# Side-chain swaps in a minibinder against an invasion associated locus B protein

The target is an invasion associated locus B family protein from Paracoccus.

Target sequence: MKKLGRISIWVMCIALPASSLVTPKAHAWELGKAADSAWTAESSDGIRLRFSCSRGTGRLSMMLTDLSKGADLSAPLASIEASESLMLTIQLPDGRTSRKPIASFNEQGSVAAEIPAGSFDLEAFANGQSLILEDVGTARALFRSGMKGTGAARLAFSERCGI

Starting binder: QQEEESAEILREMRELKRLLQRAFRRARGNARKRRRFNRYIRQLDYMMRFFREEIPRYGREGDDAQIEELRAYMRFFIRRLRAKVRELQQQ

This is the structural model for those sequences.
């Protein structure tokens, strides 16, 4: 009963940028939260990587999208076949790395995956310095970013999804 | 027992690589098939190296759950690749 119809509106994202246009853009991963779900996303070089979860699923949903062509796979993603394997590498500040393979599939022109929470290194995600997602066959990077803000995303995944 | 299961996975991957190399040779005159078989060989080589590198690390850390999860992924990868090879051979 208490969970019905209540959605905390934490941030109504206003797309308009601040008037301080010469200031470098913050590179923190975006974060969205609802009562029983959360998502985080970052864009780099026209590619958006998004992770999301919902309470009770035990999984993270991944979506990799080429922003230059909407949901269609384009130049950096066009060579990925359905059922391709990707490698997620997170470099930690102390020099260690976390490497986890991800089975991906095509979802309406994007590269998607459903990752069991136990197969995703949530601690490395929270504490990492850089993140690379690469195509296994070519070792070509499909996405690279810093990881500012992923600590907050990790907390949200725990609080809202139970992972 | 864990070493035997990992060795079996690697043996299956090597057998699949030999199958791919034969399929590549049989595709003489078909540049598209030869490029696709070579792509599959590169994927397999990458995943064999990755598996060989990670198994000793998990073994030293005593993380049996992570080792078994990695093995499950490798078996899934092998199954999917075999299916892709069969489909390409029939074209």
């Amino acid at each position: 009963m208490k969970k019905l119809g209540r959605i905390s509106i934490w941030v109504m994202c206003i797309a308009l940028p601040a008037s301080s246009l010469v200031t470098p853009k913050a590179h923190a991963w975006e974060l969205g939260k609802a009562a029983d779900s959360a998502w985080t996303a970052e864009s780099s070089d026209g590619i958006r990587l998004r992770f999301s979860c919902s309470r009770g699923t035990g999984r993270l949903s991944m979506m990799l999208t080429d922003l230059s062509k909407g949901a269609d796979l384009s130049a950096p993603l066009a060579s990925i076949e359905a059922s391709e394997s990707l490698m997620l590498t997170i470099q930690l500040p102390d020099g260690r790395t976390s490497r986890k393979p991800i089975a991906s599939f095509n979802e309406q022109g994007s590269v998607a995956a459903e990752i069991p929470a136990g197969s995703f290194d949530l601690e490395a995600f929270a504490n990492g310095q850089s993140l690379i997602l690469e195509d296994v066959g070519t070792a070509r990077a499909l996405f690279r970013s810093g990881m500012k803000g992923t600590g907050a995303a990790r907390l949200a995944f725990s609080e809202r999804c139970g992972i | 027992q864990q070493e035997e299961e990992s060795a079996e996975i690697l043996r299956e991957m090597r057998e699949l690589k030999r199958l791919l190399q034969r399929a590549f040779r049989r595709a003489r005159g078909n540049a598209r098939k030869r490029r696709r078989f070579n792509r599959y060989i590169r994927q397999l080589d990458y995943m064999m190296r990755f598996f060989r590198e990670e198994i000793p690390r998990y073994g030293r850390e005593g993380d049996d759950a992570q080792i078994e999860e990695l093995r499950a992924y490798m078996r899934f990868f092998i199954r999917r690749l075999r299916a892709k090879v069969r489909e390409l051979q029939q074209q």

All structures and effects described here come from computation, and none has been measured in the lab.

Mutant 1. Swapping the binder's lysine 84 to tyrosine is expected to hurt badly. In the starting design, this lysine on helix 3 forms salt bridges with the target's Glu81 and Glu84. Tyrosine has no positive charge to offer them, which may be why the mutant cannot be placed reliably on the target. The starting design remains the current lead.

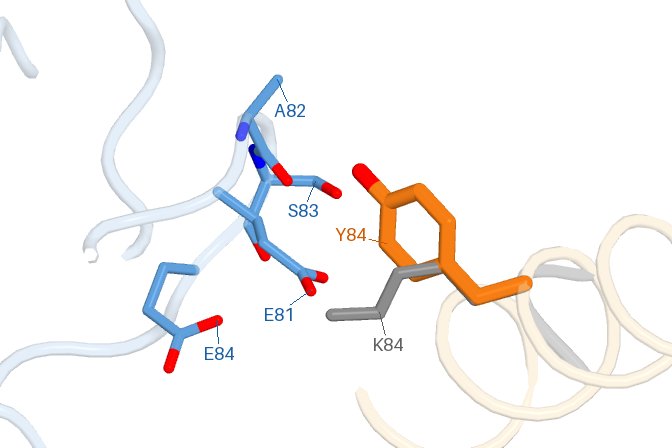
Lysine 84 to tyrosine, overlaid on the earlier pose near target Glu81, Ser83 and Glu84, with the old side chain gray, the new one orange and the target's residues blue. In every panel, a dashed line is a polar contact in that particular model; the text counts only contacts that most of the models share.

Mutant 2. Changing asparagine 38 to alanine, on binder helix 2, is expected to make little difference. Neither side chain keeps up a contact with the target. The binder's Arg42 gains a hydrogen bond to the backbone of target Gly137, and its Tyr46 meets target Glu134, but without a net benefit. The swap is not kept.

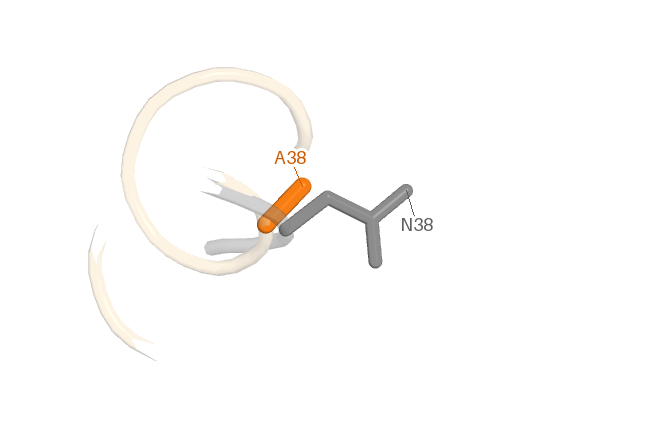
Asparagine 38 to alanine, with no target residue near enough to draw.

Mutant 3. Glutamate 69 to aspartate, on binder helix 3, is expected to help. Both side chains lie against the target's Ser119 and hydrogen-bond to it, so the contacts alone do not explain the gain. Aspartate carries the same charge on a shorter arm, and may make that bond with less flexibility to give up. This mutant becomes the current lead.

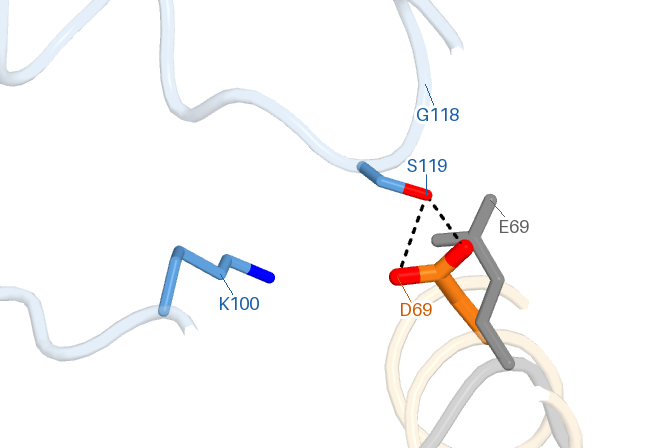
Glutamate 69 to aspartate, beside target Lys100, Gly118 and Ser119.

Mutant 4. The swap of arginine 80 to glutamine is expected to hurt a great deal. The arginine, on binder helix 3, rests against target Ser83, whereas the glutamine meets target Phe105 as the whole binder shifts. Some new contacts form, but the binder's Tyr46 loses its hydrogen bond to target Glu134, Met47 leaves target Val136, and Phe50 leaves target Arg99. Arginine's long, charged side chain may help set the binder's position, and it stays.

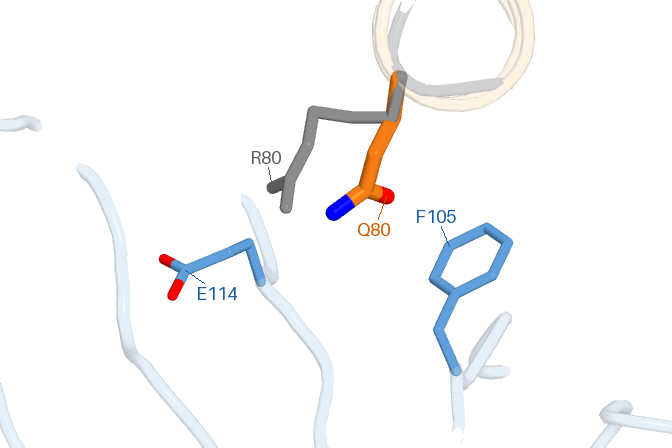
Arginine 80 to glutamine, with the old binder overlaid on the new pose near target Phe105 and Glu114.

Mutant 5. With arginine 80 to lysine, the change is again expected to hurt severely. Lysine loses the contact with target Ser83 and finds no lasting replacement. The binder's Met47 also parts from target Pro101, and its Asp69 from target Ser119. Positive charge alone seems insufficient, suggesting that arginine's reach or its flat guanidinium group matters. The current lead is unchanged.

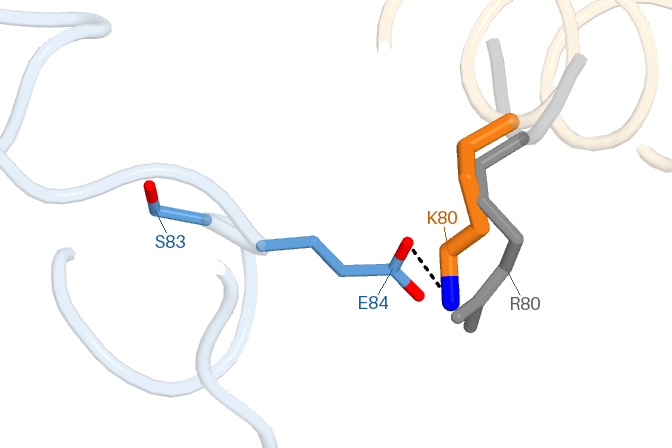
Arginine 80 to lysine, next to target Ser83 and Glu84.

Mutant 6. Replacing glutamate 54 with methionine, on binder helix 2, is expected to hurt considerably. The glutamate only grazes the target's Arg99, and methionine has no stable partner. So small a change in contact hardly accounts for the result, though a negative charge near the arginine could be useful even without a close pairing. The glutamate is retained.

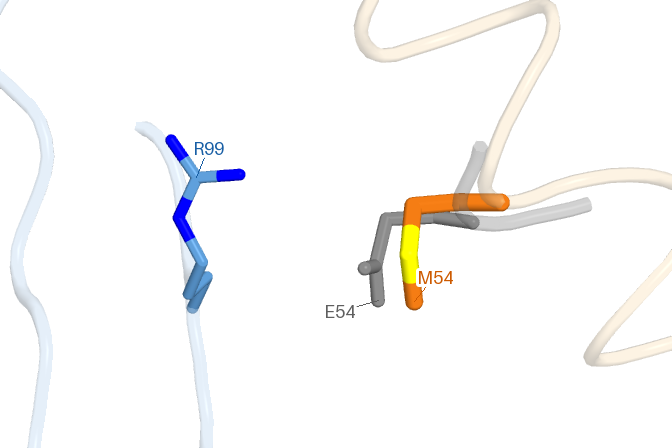
Glutamate 54 to methionine, near target Arg99.

Mutant 7. Tyrosine 46 to proline is expected to neither help nor hurt. From binder helix 2, the tyrosine lies against the target's Met87 and Val136 and hydrogen-bonds to its Arg99 and Glu134. Proline keeps only the Val136 contact, and it usually strains a helix, so the result is surprising. New contacts from the binder's Gln43 to target Glu84 and Ser85 may compensate. The current lead keeps its tyrosine.

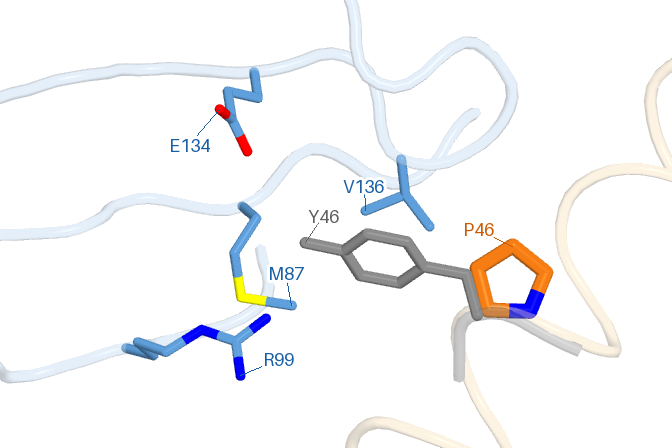
Tyrosine 46 to proline, among target Met87, Arg99, Glu134 and Val136.

Mutant 8. Taking arginine 39 to alanine is expected to hurt substantially. This arginine on binder helix 2 forms salt bridges with target Glu81 and Glu84 and a hydrogen bond to the backbone of target Ser79. Alanine merely brushes target Ala82, and the binder's Asp69 no longer sits snugly against target Ser119. The acidic patch appears to favor a long, positive partner, so the swap is dropped.

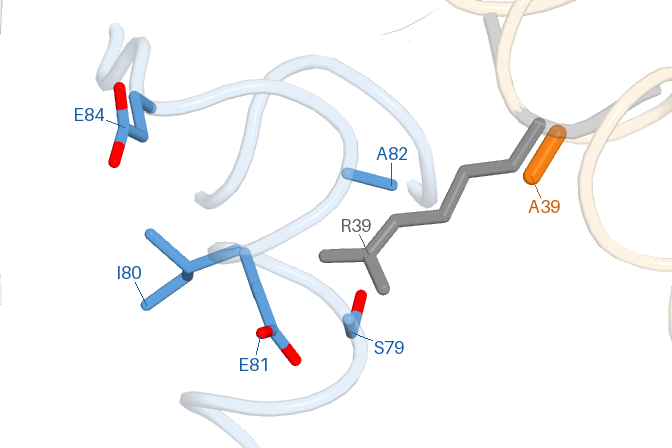
Arginine 39 to alanine, facing target Ser79, Glu81, Ala82 and Glu84.

Mutant 9. Little effect is expected from glutamine 91 to glutamate. This is the binder's last residue, beyond helix 3, and it has no regular contact with the target in either form. The added charge probably just faces solvent, and the current lead stands.

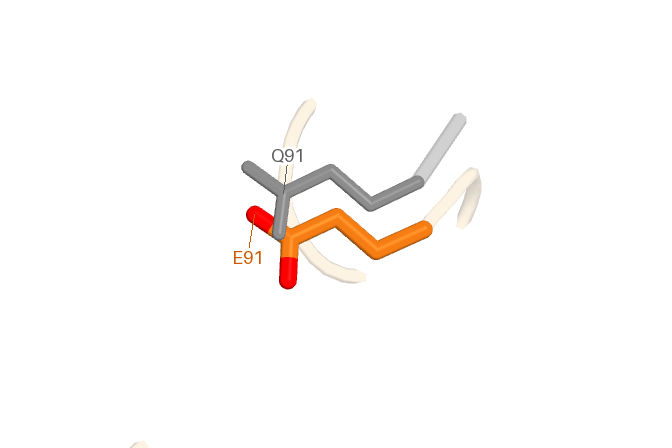
Glutamine 91 to glutamate, with no target residue in drawing range.

Mutant 10. The swap of tyrosine 58 to phenylalanine is expected to hurt sharply. The tyrosine, on binder helix 2, hydrogen-bonds to the target's Lys100, while the mutant has no dependable predicted placement. Since only a hydroxyl group is removed, that group and its bond are the likely cause. Tyrosine stays.

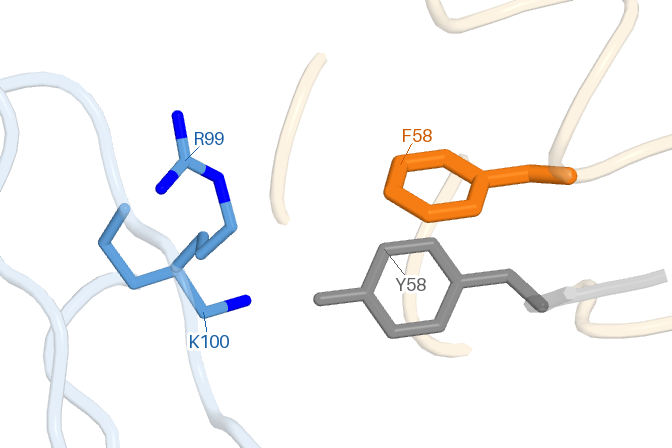
Tyrosine 58 to phenylalanine, beside target Arg99 and Lys100.

Mutant 11. Reversing a charge on binder helix 3, glutamate 87 to arginine, is expected to leave things much as they are. Neither residue engages the target consistently, which probably explains the tolerance. The salt bridge from binder Lys84 to target Glu84 disappears at no evident cost. The swap is set aside.

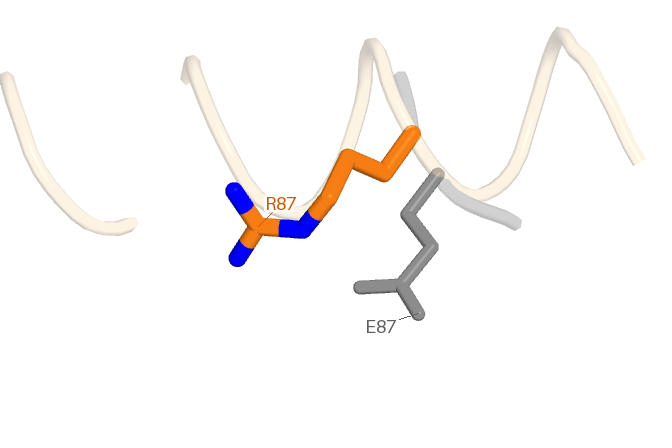
Glutamate 87 to arginine, with no target residue close enough to show.

Mutant 12. Phenylalanine 50 to methionine is expected to hurt greatly. The ring projects from binder helix 2 against the target's Met87, Arg99 and Pro101, and without it no trustworthy complex is predicted. Methionine is also hydrophobic, but its flexible chain probably cannot replace a broad, rigid face. The current lead keeps the phenylalanine.

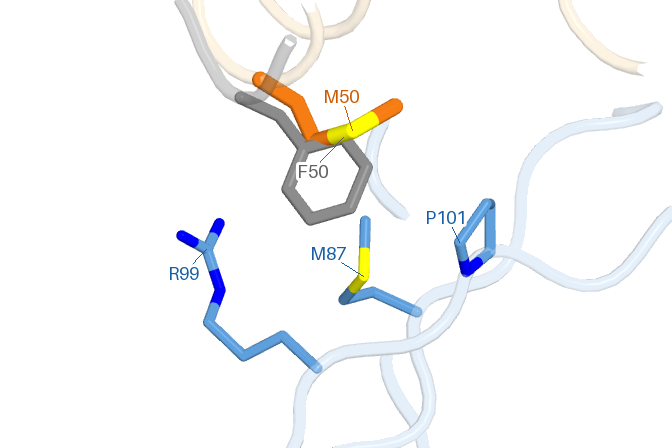
Phenylalanine 50 to methionine, against target Met87, Arg99 and Pro101.

Mutant 13. Changing phenylalanine 77 to glutamine, on binder helix 3, is expected to hurt heavily. The phenylalanine only skims target Ser85, and glutamine is similarly loose against target Glu84, Ser85 and Ala103. The losses lie elsewhere: the binder's Met47 comes away from target Pro101 and Val136, and its Tyr46 stops hydrogen-bonding to target Glu134. A nonpolar residue here may support the neighboring side chains that form the interface. The swap is not carried forward.

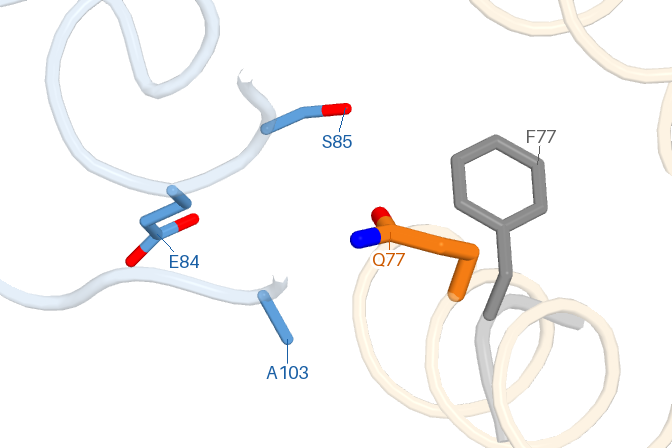
Phenylalanine 77 to glutamine, near target Glu84, Ser85 and Ala103.

Mutant 14. The swap of glutamine 43 to glutamate, on binder helix 2, is expected to help. The new side chain still lies against target Val136, though the hydrogen bond to target Glu84 is gone. Meanwhile the binder's Arg39 gains a salt bridge with target Asp135, and its Arg42 a hydrogen bond to the backbone of target Gly137. The benefit may be indirect, with the new negative charge helping to orient these nearby arginines. This mutant, which also carries Asp69, becomes the current lead.

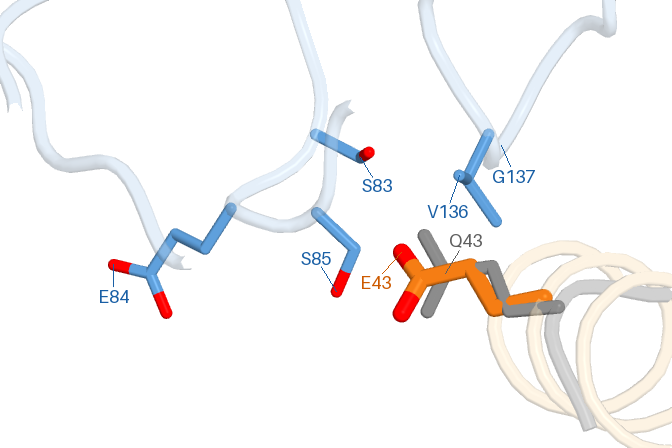
Glutamine 43 to glutamate, among target Ser83, Glu84, Ser85, Val136 and Gly137.

Mutant 15. Phenylalanine 77 to leucine is expected to be roughly neutral. Like the ring it replaces, leucine is only in glancing contact with the target, here at Glu84 and Ser85. The binder's Glu43 gains hydrogen bonds to the backbone of those residues, while its Arg80 loses the one to target Glu84. Set beside the glutamine result, this suggests that nonpolar character matters more than an aromatic ring. The current lead does not change.

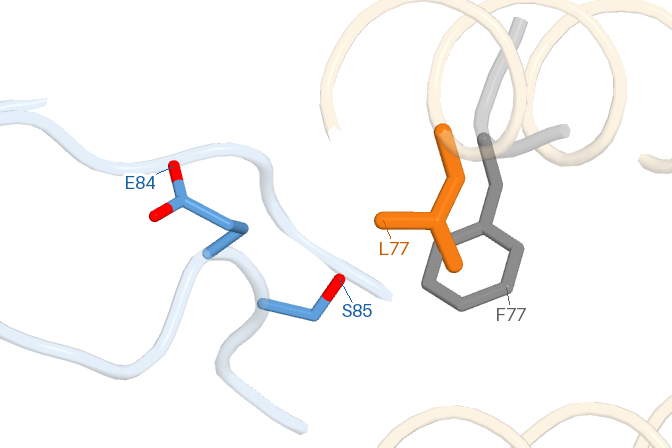
Phenylalanine 77 to leucine, next to target Glu84 and Ser85.

Mutant 16. Swapping arginine 80 to isoleucine is expected to hurt. In the current lead, this binder arginine hydrogen-bonds to target Ser85 and the backbone of target Glu84, and lies against Glu84 and Ala103. Isoleucine's short, nonpolar side chain cannot make such bonds and just reaches target Ser83. New salt bridges from binder Arg36 and Arg39 to target Glu81 and Glu84, respectively, do not make up the difference. The arginine stays.

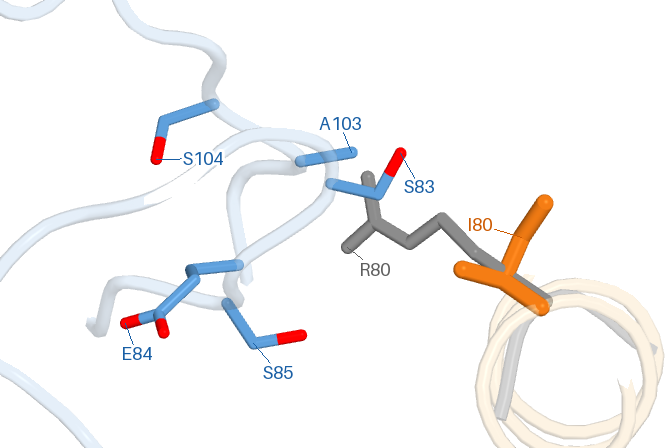
Arginine 80 to isoleucine, beside target Ser83, Glu84, Ser85 and Ala103.

Mutant 17. Tyrosine 46 to lysine is expected to hurt badly. The binder's tyrosine now covers target Met87, Glu134, Val136 and Ala139 and hydrogen-bonds to Glu134, whereas the mutant's position on the target is too uncertain to read contacts from. Proline was tolerated in an earlier lead, so losing the ring may not be the whole cause. Placing a charge against a largely nonpolar patch is a plausible culprit. The swap is discarded.

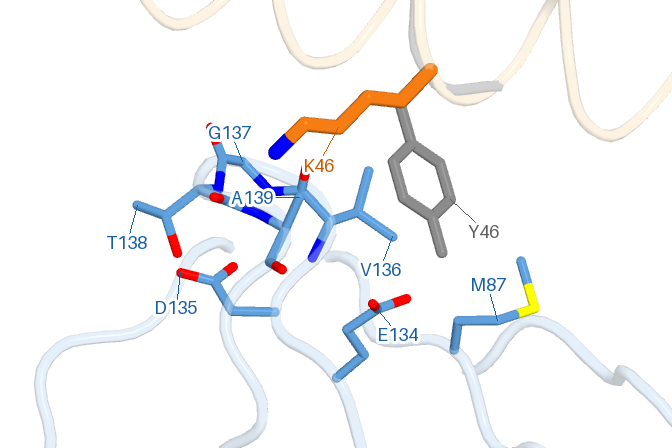
Tyrosine 46 to lysine, overlaid on the earlier pose near target Met87, Glu134, Val136 and Ala139.

Mutant 18. Enlarging phenylalanine 77 to tryptophan is expected to hurt. Tryptophan turns a faint contact with target Ser85 into a hydrogen bond, but the binder's Gln66 loses its bond to target Lys100, and its Asp69 lets go of target Ser119. The bulkier ring may push helix 3 out of place. The current lead is kept.

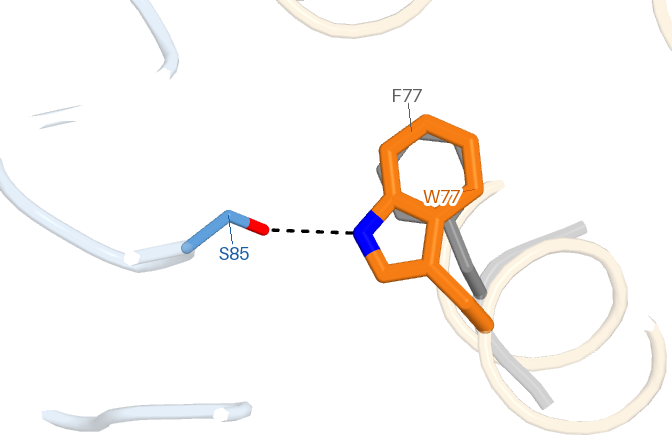
Phenylalanine 77 to tryptophan, beside target Ser85.

The best design overall is mutant 14, which combines glutamate 69 to aspartate with glutamine 43 to glutamate. It is predicted to bind better than the starting design, and its interface is modelled with confidence.

Final binder: QQEEESAEILREMRELKRLLQRAFRRARGNARKRRRFNRYIRELDYMMRFFREEIPRYGREGDDAQIEDLRAYMRFFIRRLRAKVRELQQQ

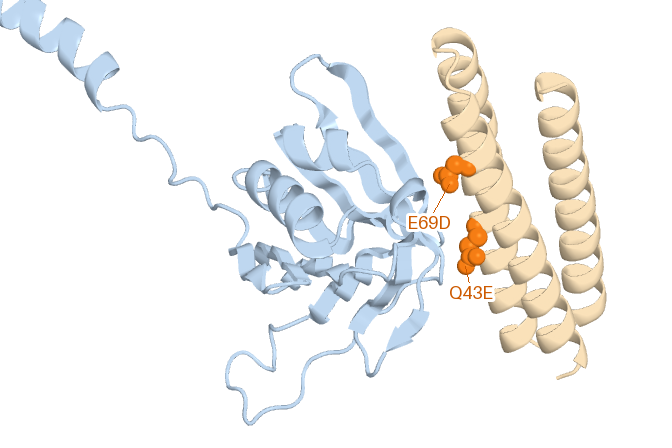
The whole final complex, with the target pale blue, the binder pale orange and the changed side chains, Glu43 and Asp69, as orange spheres.

Against this target, the predictions favor a nonpolar center ringed by polar contacts. The binder's Tyr46, Met47, Phe50, Tyr73 and Phe76 cover the target's Met87, Pro101 to Ala103, and Val136, although only positions 46 and 50 of these were varied. Binder position 50 prefers its aromatic ring to methionine, and position 46 tolerates proline but not lysine. Just behind them, position 77 suits a medium-sized nonpolar residue such as phenylalanine or leucine, rather than polar glutamine or bulky tryptophan.

Around the edge, the predictions favor positive residues at binder positions 39 and 84, facing the target's acidic loops, and arginine specifically at position 80. They also favor glutamate at binder positions 43 and 54, a short aspartate at 69 against target Ser119, and the hydroxyl of binder Tyr58, even though its bond to target Lys100 is not a steady feature of the final model. Stripping away these charges or that hydroxyl is best avoided, while the swaps at binder positions 38, 87 and 91, away from the target, are expected to matter little.